# Nanobody mutations against an integron gene cassette protein

The target is a bacterial integron gene cassette protein.

Target sequence: MFQLNVSDLLASYPGDSRELAFEGEVIPGYYPDITFTSPLDFTVKLIALDDGVEVVFESLQTEVQYEGNTHTISLSNVPRTFKELYDPIAPDDIKFIEKGNIDMKEILYEEILMAIL

Starting nanobody, numbered sequentially along the chain: QVQLQESGGGLVQAGGSLRLSCAASGNIFNIYYMGWYRQAPGKERELVASIFLNIYTKYADSVKGRFTISRDNAKNTVYLQMNSLKPEDTAVYYCAALARIYSSDGSTTVKNYLYWGQGTQVTVSS

Co-folded model of the target and the binder:
Amino acid sequence: MFQLNVSDLLASYPGDSRELAFEGEVIPGYYPDITFTSPLDFTVKLIALDDGVEVVFESLQTEVQYEGNTHTISLSNVPRTFKELYDPIAPDDIKFIEKGNIDMKEILYEEILMAIL
Amino acid sequence: QVQLQESGGGLVQAGGSLRLSCAASGNIFNIYYMGWYRQAPGKERELVASIFLNIYTKYADSVKGRFTISRDNAKNTVYLQMNSLKPEDTAVYYCAALARIYSSDGSTTVKNYLYWGQGTQVTVSS
């Protein structure tokens, strides 16, 4: 569901972009230590780079329970990097494009955790 | 500003052990990545081991099974236990950390900052 094909964007000019909005999303069971207590709303801007795609969470809104506490998540303009070429020594917040696809679920989980922790 | 201070380096005979420590100080909130890198003379700096989100550890193939990274979040300190040391482990070892700062002005703007320690020498004699 949150896997996006970016092959057309990768073939475009650096700086070209796409904007996507996701409203009222429910992600049951994917995040085992997080319980959503409101729908997940987020807007992303996908930006072509010379060597990958930048994913900018322009907005991300939800409410979650984590370890018995309720957290309101409200983020804007959070950049994440997906590189075309695998680099085994890159820090783990750098992700990689696989067969023209990016995985949004993993970076959503990470951003929610970083905002809580 | 975050400051990283390495300690625990030194001279050791092949087969020996050392434990490196890297203590973070300053504005240490939201450190989400800590890692050890090394650089031998005439070589490029390389990743040795890292810990991401206090959950995910990663090791260079050359050190798997011999080195162990761990983190004490209460002290904002990362450790590298180095066992079965070899002469090819000789290098300056650097601690690195990534920190994230969120703006609180109603626009949650993220800035990621990479910090490096000054390095600690590890020399493994044959």

All structures and effects described here are computed, not measured: each complex is predicted and then scored where the two proteins meet.

## 1. What does F52R do in CDR2?

Result: F52R is disfavored by the calculation, so the starting design remains the baseline. The binder's F52 lies against the target's loop residues D92 and D93 and helix residues E110 and M114. Arginine might seem a natural partner for so many acids, but the mutant has no reliable predicted pose. A flat ring probably fills this spot better than a flexible, charged chain.

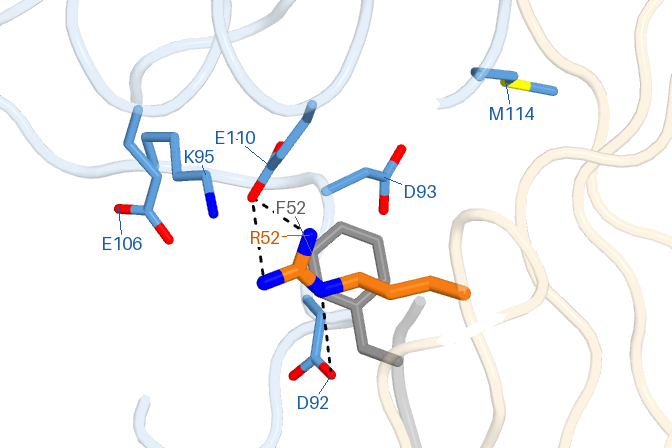
F52R near target D92, D93, E110 and M114, with the old side chain in gray, the new one in orange and target residues in blue. Throughout, dashed lines are the polar contacts of just the one model drawn; some don't hold up in repeat predictions, and the text doesn't count them.

## 2. How does Y33I fare in CDR1?

Result: The mutant is inferior by the score. The binder's Y33 rests on target P91, and aromatic rings often stack well on proline. Isoleucine is hydrophobic but lacks that broad face, which may be why the model cannot place this mutant with confidence.

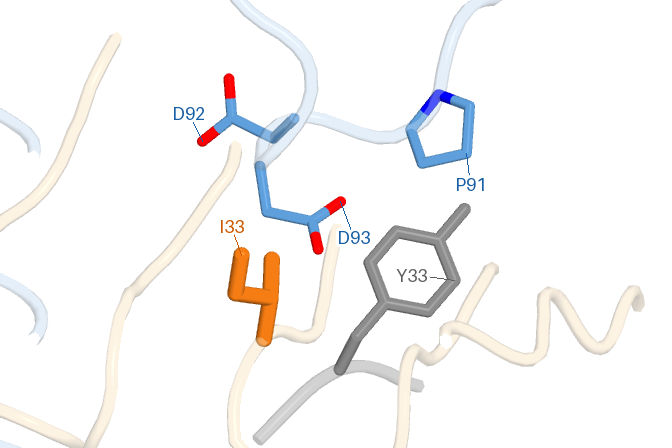
Y33I beside target P91, D92 and D93.

## 3. What is the effect of F52N in CDR2?

Result: F52N is predicted to destabilize the complex greatly. The binding geometry becomes uncertain, so no new contacts can be assigned. Small, polar asparagine is probably unable to span the target's loop and helix as phenylalanine does, and it offers little nonpolar surface to target M114.

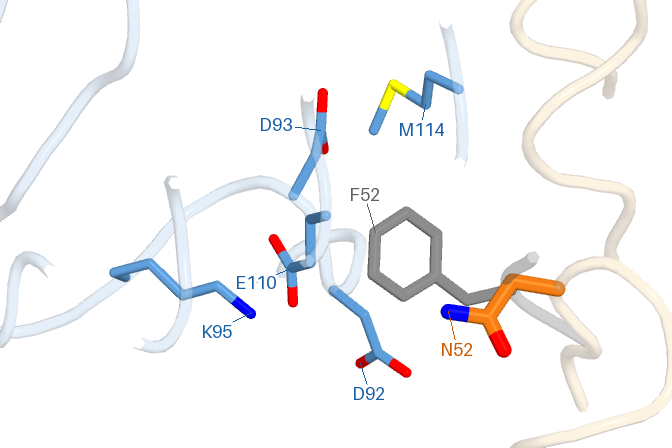
F52N overlaid on the baseline pose, near target D92, D93, E110 and M114.

## 4. What happens with S107L in CDR3?

Result: The calculation disfavors S107L. The binder's S107 only grazes S76 and N77 on a target strand, and the leucine mutant yields no dependable pose. Such light contact does not explain the loss, though a bulky nonpolar group may be ill suited to these polar neighbors.

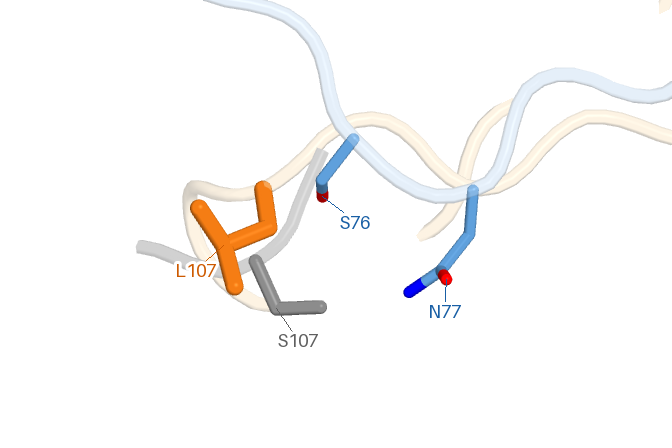
S107L next to target S76 and N77.

## 5. How does L98N affect CDR3?

Result: By the score, L98N is inferior to the baseline. The binder's L98 sits against target P91, whereas the asparagine mutant cannot be positioned reliably. A shorter, polar side chain plausibly gives up the contact with proline without reaching a new partner.

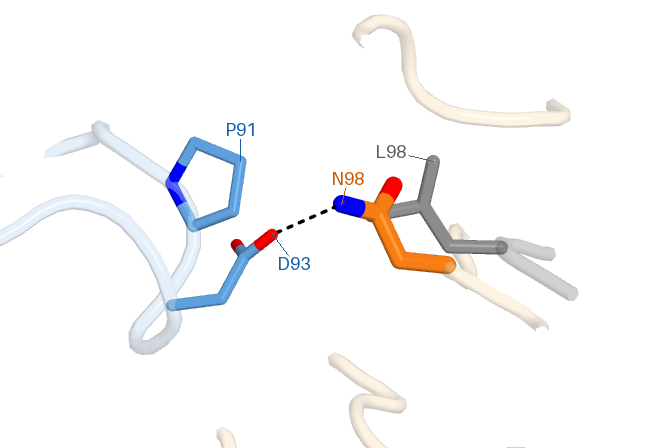
L98N with target P91 and D93.

## 6. How does F52M fare in CDR2?

Result: The mutation is predicted to destabilize the complex. Methionine preserves the nonpolar character of the binder's F52, yet the model no longer settles on a pose. This suggests that covering target D92, D93, E110 and M114 depends on the ring's shape and rigidity as well as its hydrophobicity.

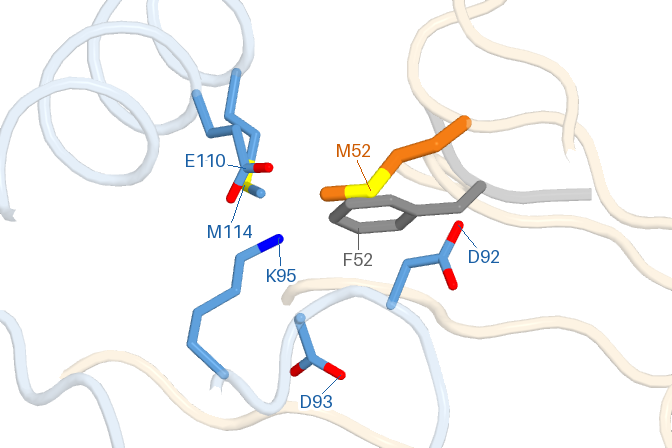
F52M among target D92, D93, E110 and M114.

## 7. What does R100Y do in CDR3?

Result: R100Y is strongly disfavored by the calculation. The binder's R100 forms a salt bridge with target E111 and lies along M114, although it also comes close to the like-charged target R80. Tyrosine removes both the attraction and the possible repulsion, and the pose becomes doubtful. The salt bridge seems to be worth more than the nearby positive charge costs.

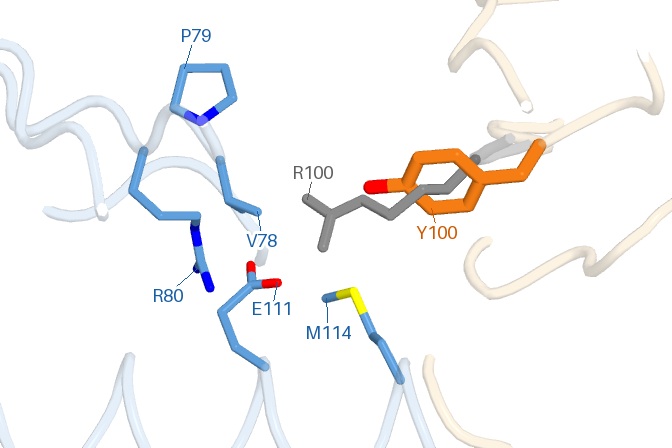
R100Y superimposed on the baseline pose, near target R80, E111 and M114.

## 8. What is the effect of F52K in CDR2?

Result: This mutant scores as inferior to the baseline, and its placement on the target is uncertain. Like arginine, lysine offers a positive charge to target D92, D93 and E110 at the expense of the ring. Acidic neighbors alone appear to be a poor guide to what binder position 52 needs.

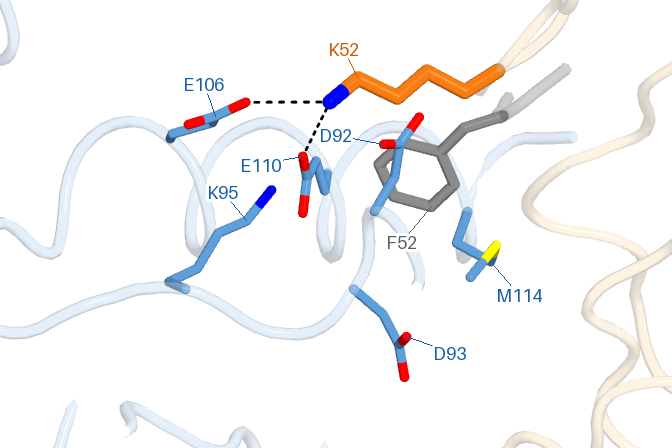
F52K facing target D92, D93, E110 and M114.

## 9. What happens with R100M in CDR3?

Result: A large destabilization of the complex is predicted, and no trustworthy pose emerges. Methionine is long and flexible and could in principle lie along target M114, but it cannot form a salt bridge with target E111. Together with R100Y, this points to the charge of the binder's arginine as the important feature.

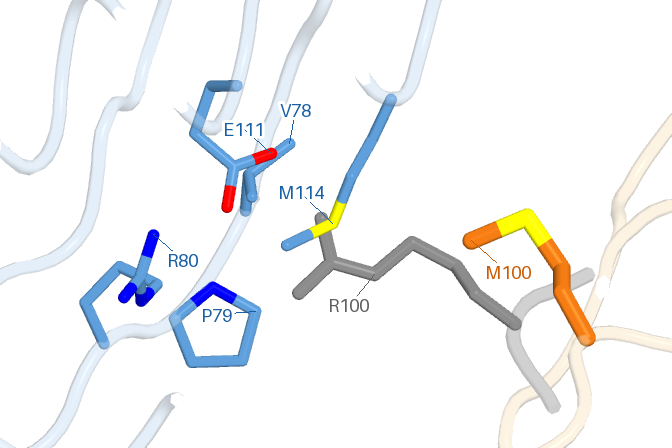
R100M laid onto the baseline pose, near target R80, E111 and M114.

## 10. How does L98Y affect CDR3?

Result: L98Y is disfavored by the calculation. The binder's leucine contacts target P91, but the model finds no convincing arrangement with tyrosine there. Although a ring serves against the same proline from binder position 33, it may be too wide or rigid for this approach.

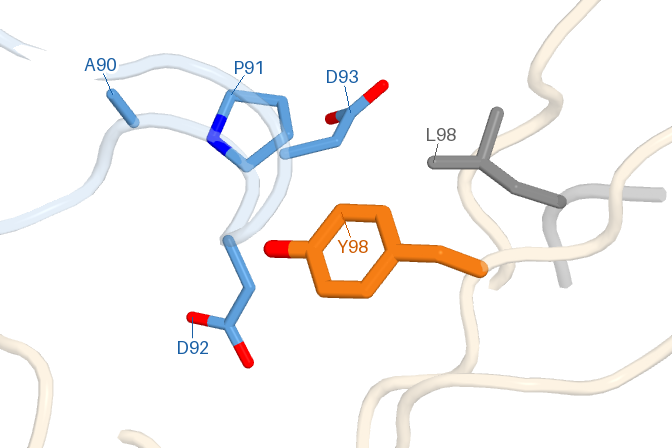
L98Y beside target A90, P91, D92 and D93.

## 11. What does K58R do in CDR2?

Result: K58R is favored by the calculation and becomes the new baseline. The binder's K58 forms a salt bridge with target D92. Arginine keeps it and adds a hydrogen bond to the backbone of target A90, probably because its branched guanidinium group can serve several acceptors at once. Elsewhere, binder Y56 gains packing and a hydrogen bond with target Y31, which may also contribute.

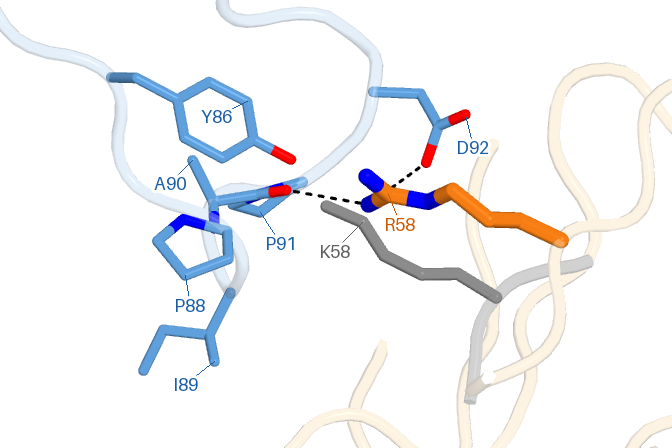
K58R alongside target P88, I89, A90, P91 and D92.

## 12. How does Y113I fare in CDR3?

Result: The mutant is superior by the score, and the baseline now carries K58R+Y113I. Neither tyrosine nor isoleucine at binder position 113 touches the target consistently. Binder V110 gains contact with target P79, while binder Y56 loses its hydrogen bond to target Y31 and binder T108 loses contact with target L75. The effect may be indirect, through the way CDR3 settles, but the contacts give no clear explanation.

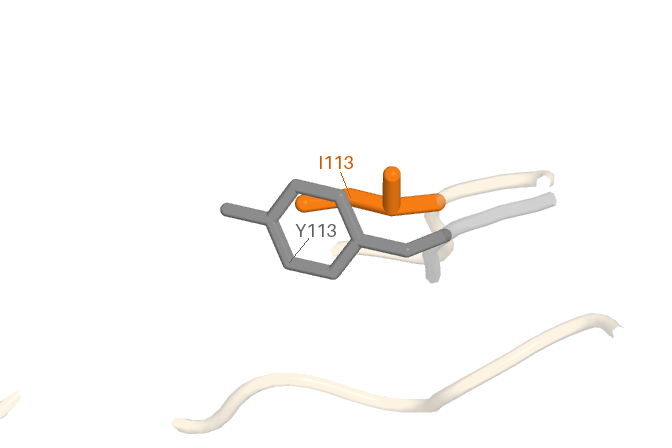
Y113I, with no target residue near enough to be drawn.

## 13. What is the effect of L53N in CDR2?

Result: The calculation strongly disfavors L53N. In the baseline, the binder's L53 nestles against E110, L113 and M114 on the target's helix. With asparagine, the predicted pose is no longer dependable. The side chains are similar in size, so the likely problem is a polar amide on a largely hydrophobic patch.

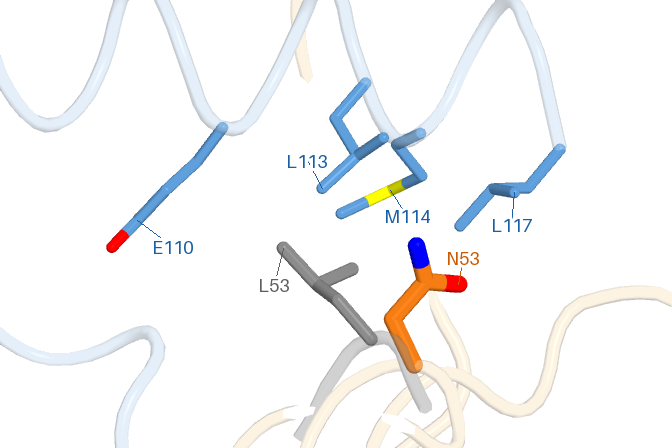
L53N overlaid on the baseline pose, near target E110, L113, M114 and L117.

## 14. What happens with S50K in CDR2?

Result: S50K is far inferior by the score. The binder's S50 just brushes target D92, whereas lysine presses against it and forms a salt bridge. However, the whole pose shifts. Binder Y32 loses its hydrogen bond and packing with target D93, and binder Y33 leaves target P91. Binder Y33 and Y56 now contact target E110, with Y33 hydrogen bonding to it. The longer side chain seems to gain its salt bridge by displacing more valuable contacts.

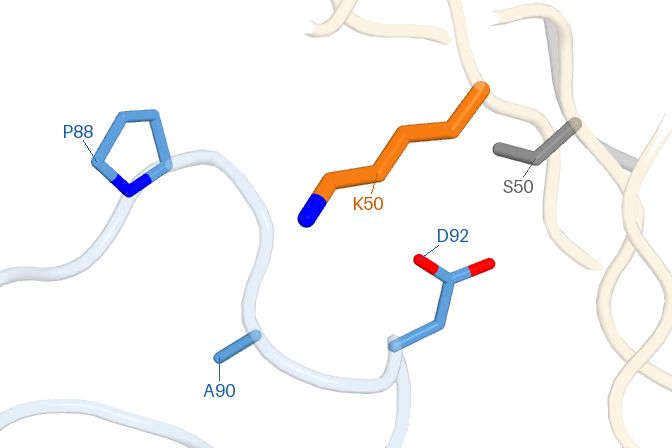
S50K near target P88, A90 and D92.

## 15. How does L98R affect CDR3?

Result: L98R is predicted to stabilize the complex greatly, and it joins K58R+Y113I in the baseline. The binder's arginine retains leucine's contact with target P91 and adds a salt bridge to target D93. Binder N112 also gains a hydrogen bond to the backbone of target P79. Arginine probably suits the site because its nonpolar stem covers the proline while its charged tip reaches the aspartate. Asparagine and tyrosine, tested on the starting design, cannot offer that combination.

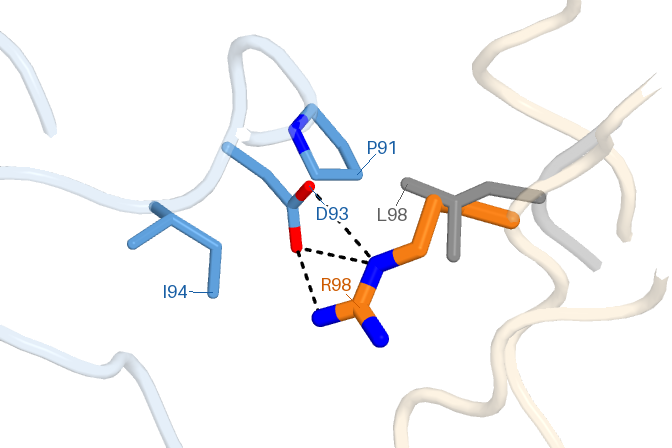
L98R with target P91, D93 and I94.

## 16. What does R100F do in CDR3?

Result: R100F is heavily disfavored by the calculation. Phenylalanine still lies against target M114, but the salt bridge from this position to target E111 is gone. Binder K111 pairs with that glutamate instead, and binder R98 gains packing on target D93, without making up the deficit. Binder V110 and N112 also lose their contacts with target P79. As with tyrosine and methionine, an uncharged side chain seems unable to replace R100, which may also help hold CDR3 against the target's strand.

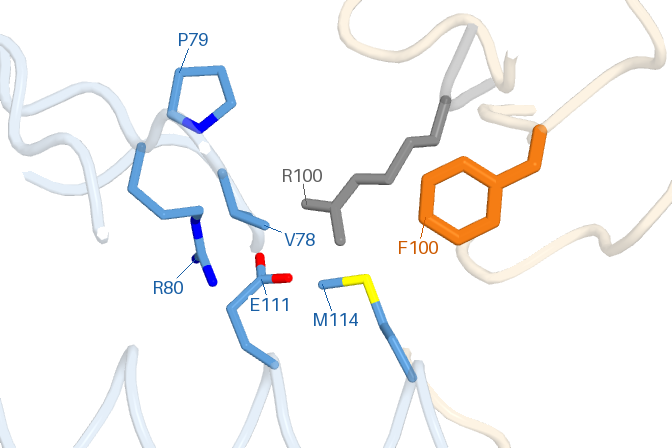
R100F near target P79, R80, E111 and M114.

## 17. How does Y33V fare in CDR1?

Result: By the score, Y33V is far inferior to the baseline, in which the binder's Y33 covers target P91 and D92. Valine is much shorter, and the model cannot locate this mutant on the target with any assurance. Taken with Y33I, the outcome suggests that a branched aliphatic side chain cannot stand in for the tyrosine ring.

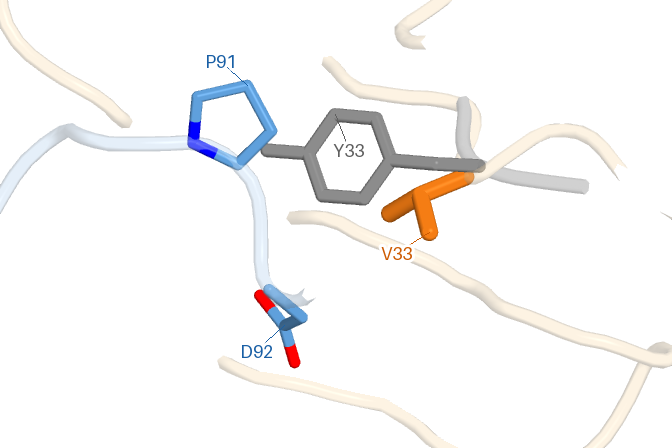
Y33V superimposed on the baseline pose, beside target P91 and D92.

## Which design is best overall?

The best design carries K58R+L98R+Y113I. It is far superior to the starting nanobody by the score, and its interface is predicted with confidence.

Final sequence: QVQLQESGGGLVQAGGSLRLSCAASGNIFNIYYMGWYRQAPGKERELVASIFLNIYTRYADSVKGRFTISRDNAKNTVYLQMNSLKPEDTAVYYCAARARIYSSDGSTTVKNILYWGQGTQVTVSS

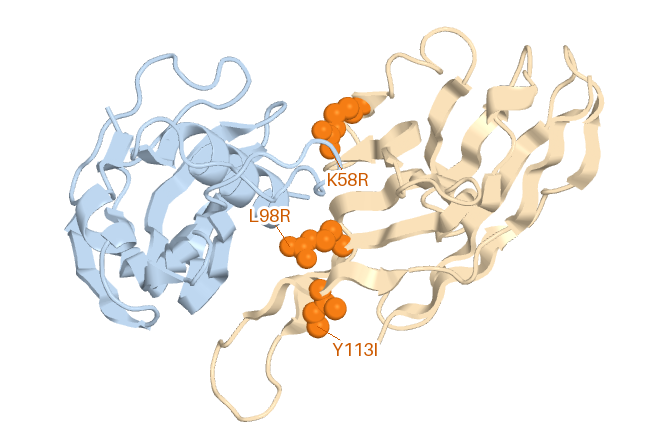
The whole final complex, with the target in pale blue, the binder in pale orange and side chains that differ from the start as orange spheres.

## What does this target want from a binder?

On the target's P88–D93 loop, the predictions favor arginines that make more than one kind of contact. Binder R58 pairs with D92 and, in the final model, hydrogen bonds to the backbone of P88 and A90. Binder R98 covers P91 and pairs with D93. Aromatic rings are preferred at binder position 33, over P91 and D92, and at 52, between the loop and the helix.

On the target's helix, the predictions favor a hydrophobic leucine at binder position 53, against L113 and M114, and arginine at 100, paired with E111. Away from direct contact, isoleucine is favored over tyrosine at binder position 113.

Other modelled contacts are not tested by mutation. Binder Y32 meets target D93 and M114, framework residues Y37 and L47 contact target I89, and binder T108, V110 and N112 line the target's N77–P79 strand.

The calculations advise against giving up the rings at binder positions 33 and 52, making 53 polar, removing the charge at 100, or putting asparagine or tyrosine at 98. They also prefer the small serines to lysine at 50 and leucine at 107. Although the site is acidic, added positive charge is favored only where it preserves the existing packing.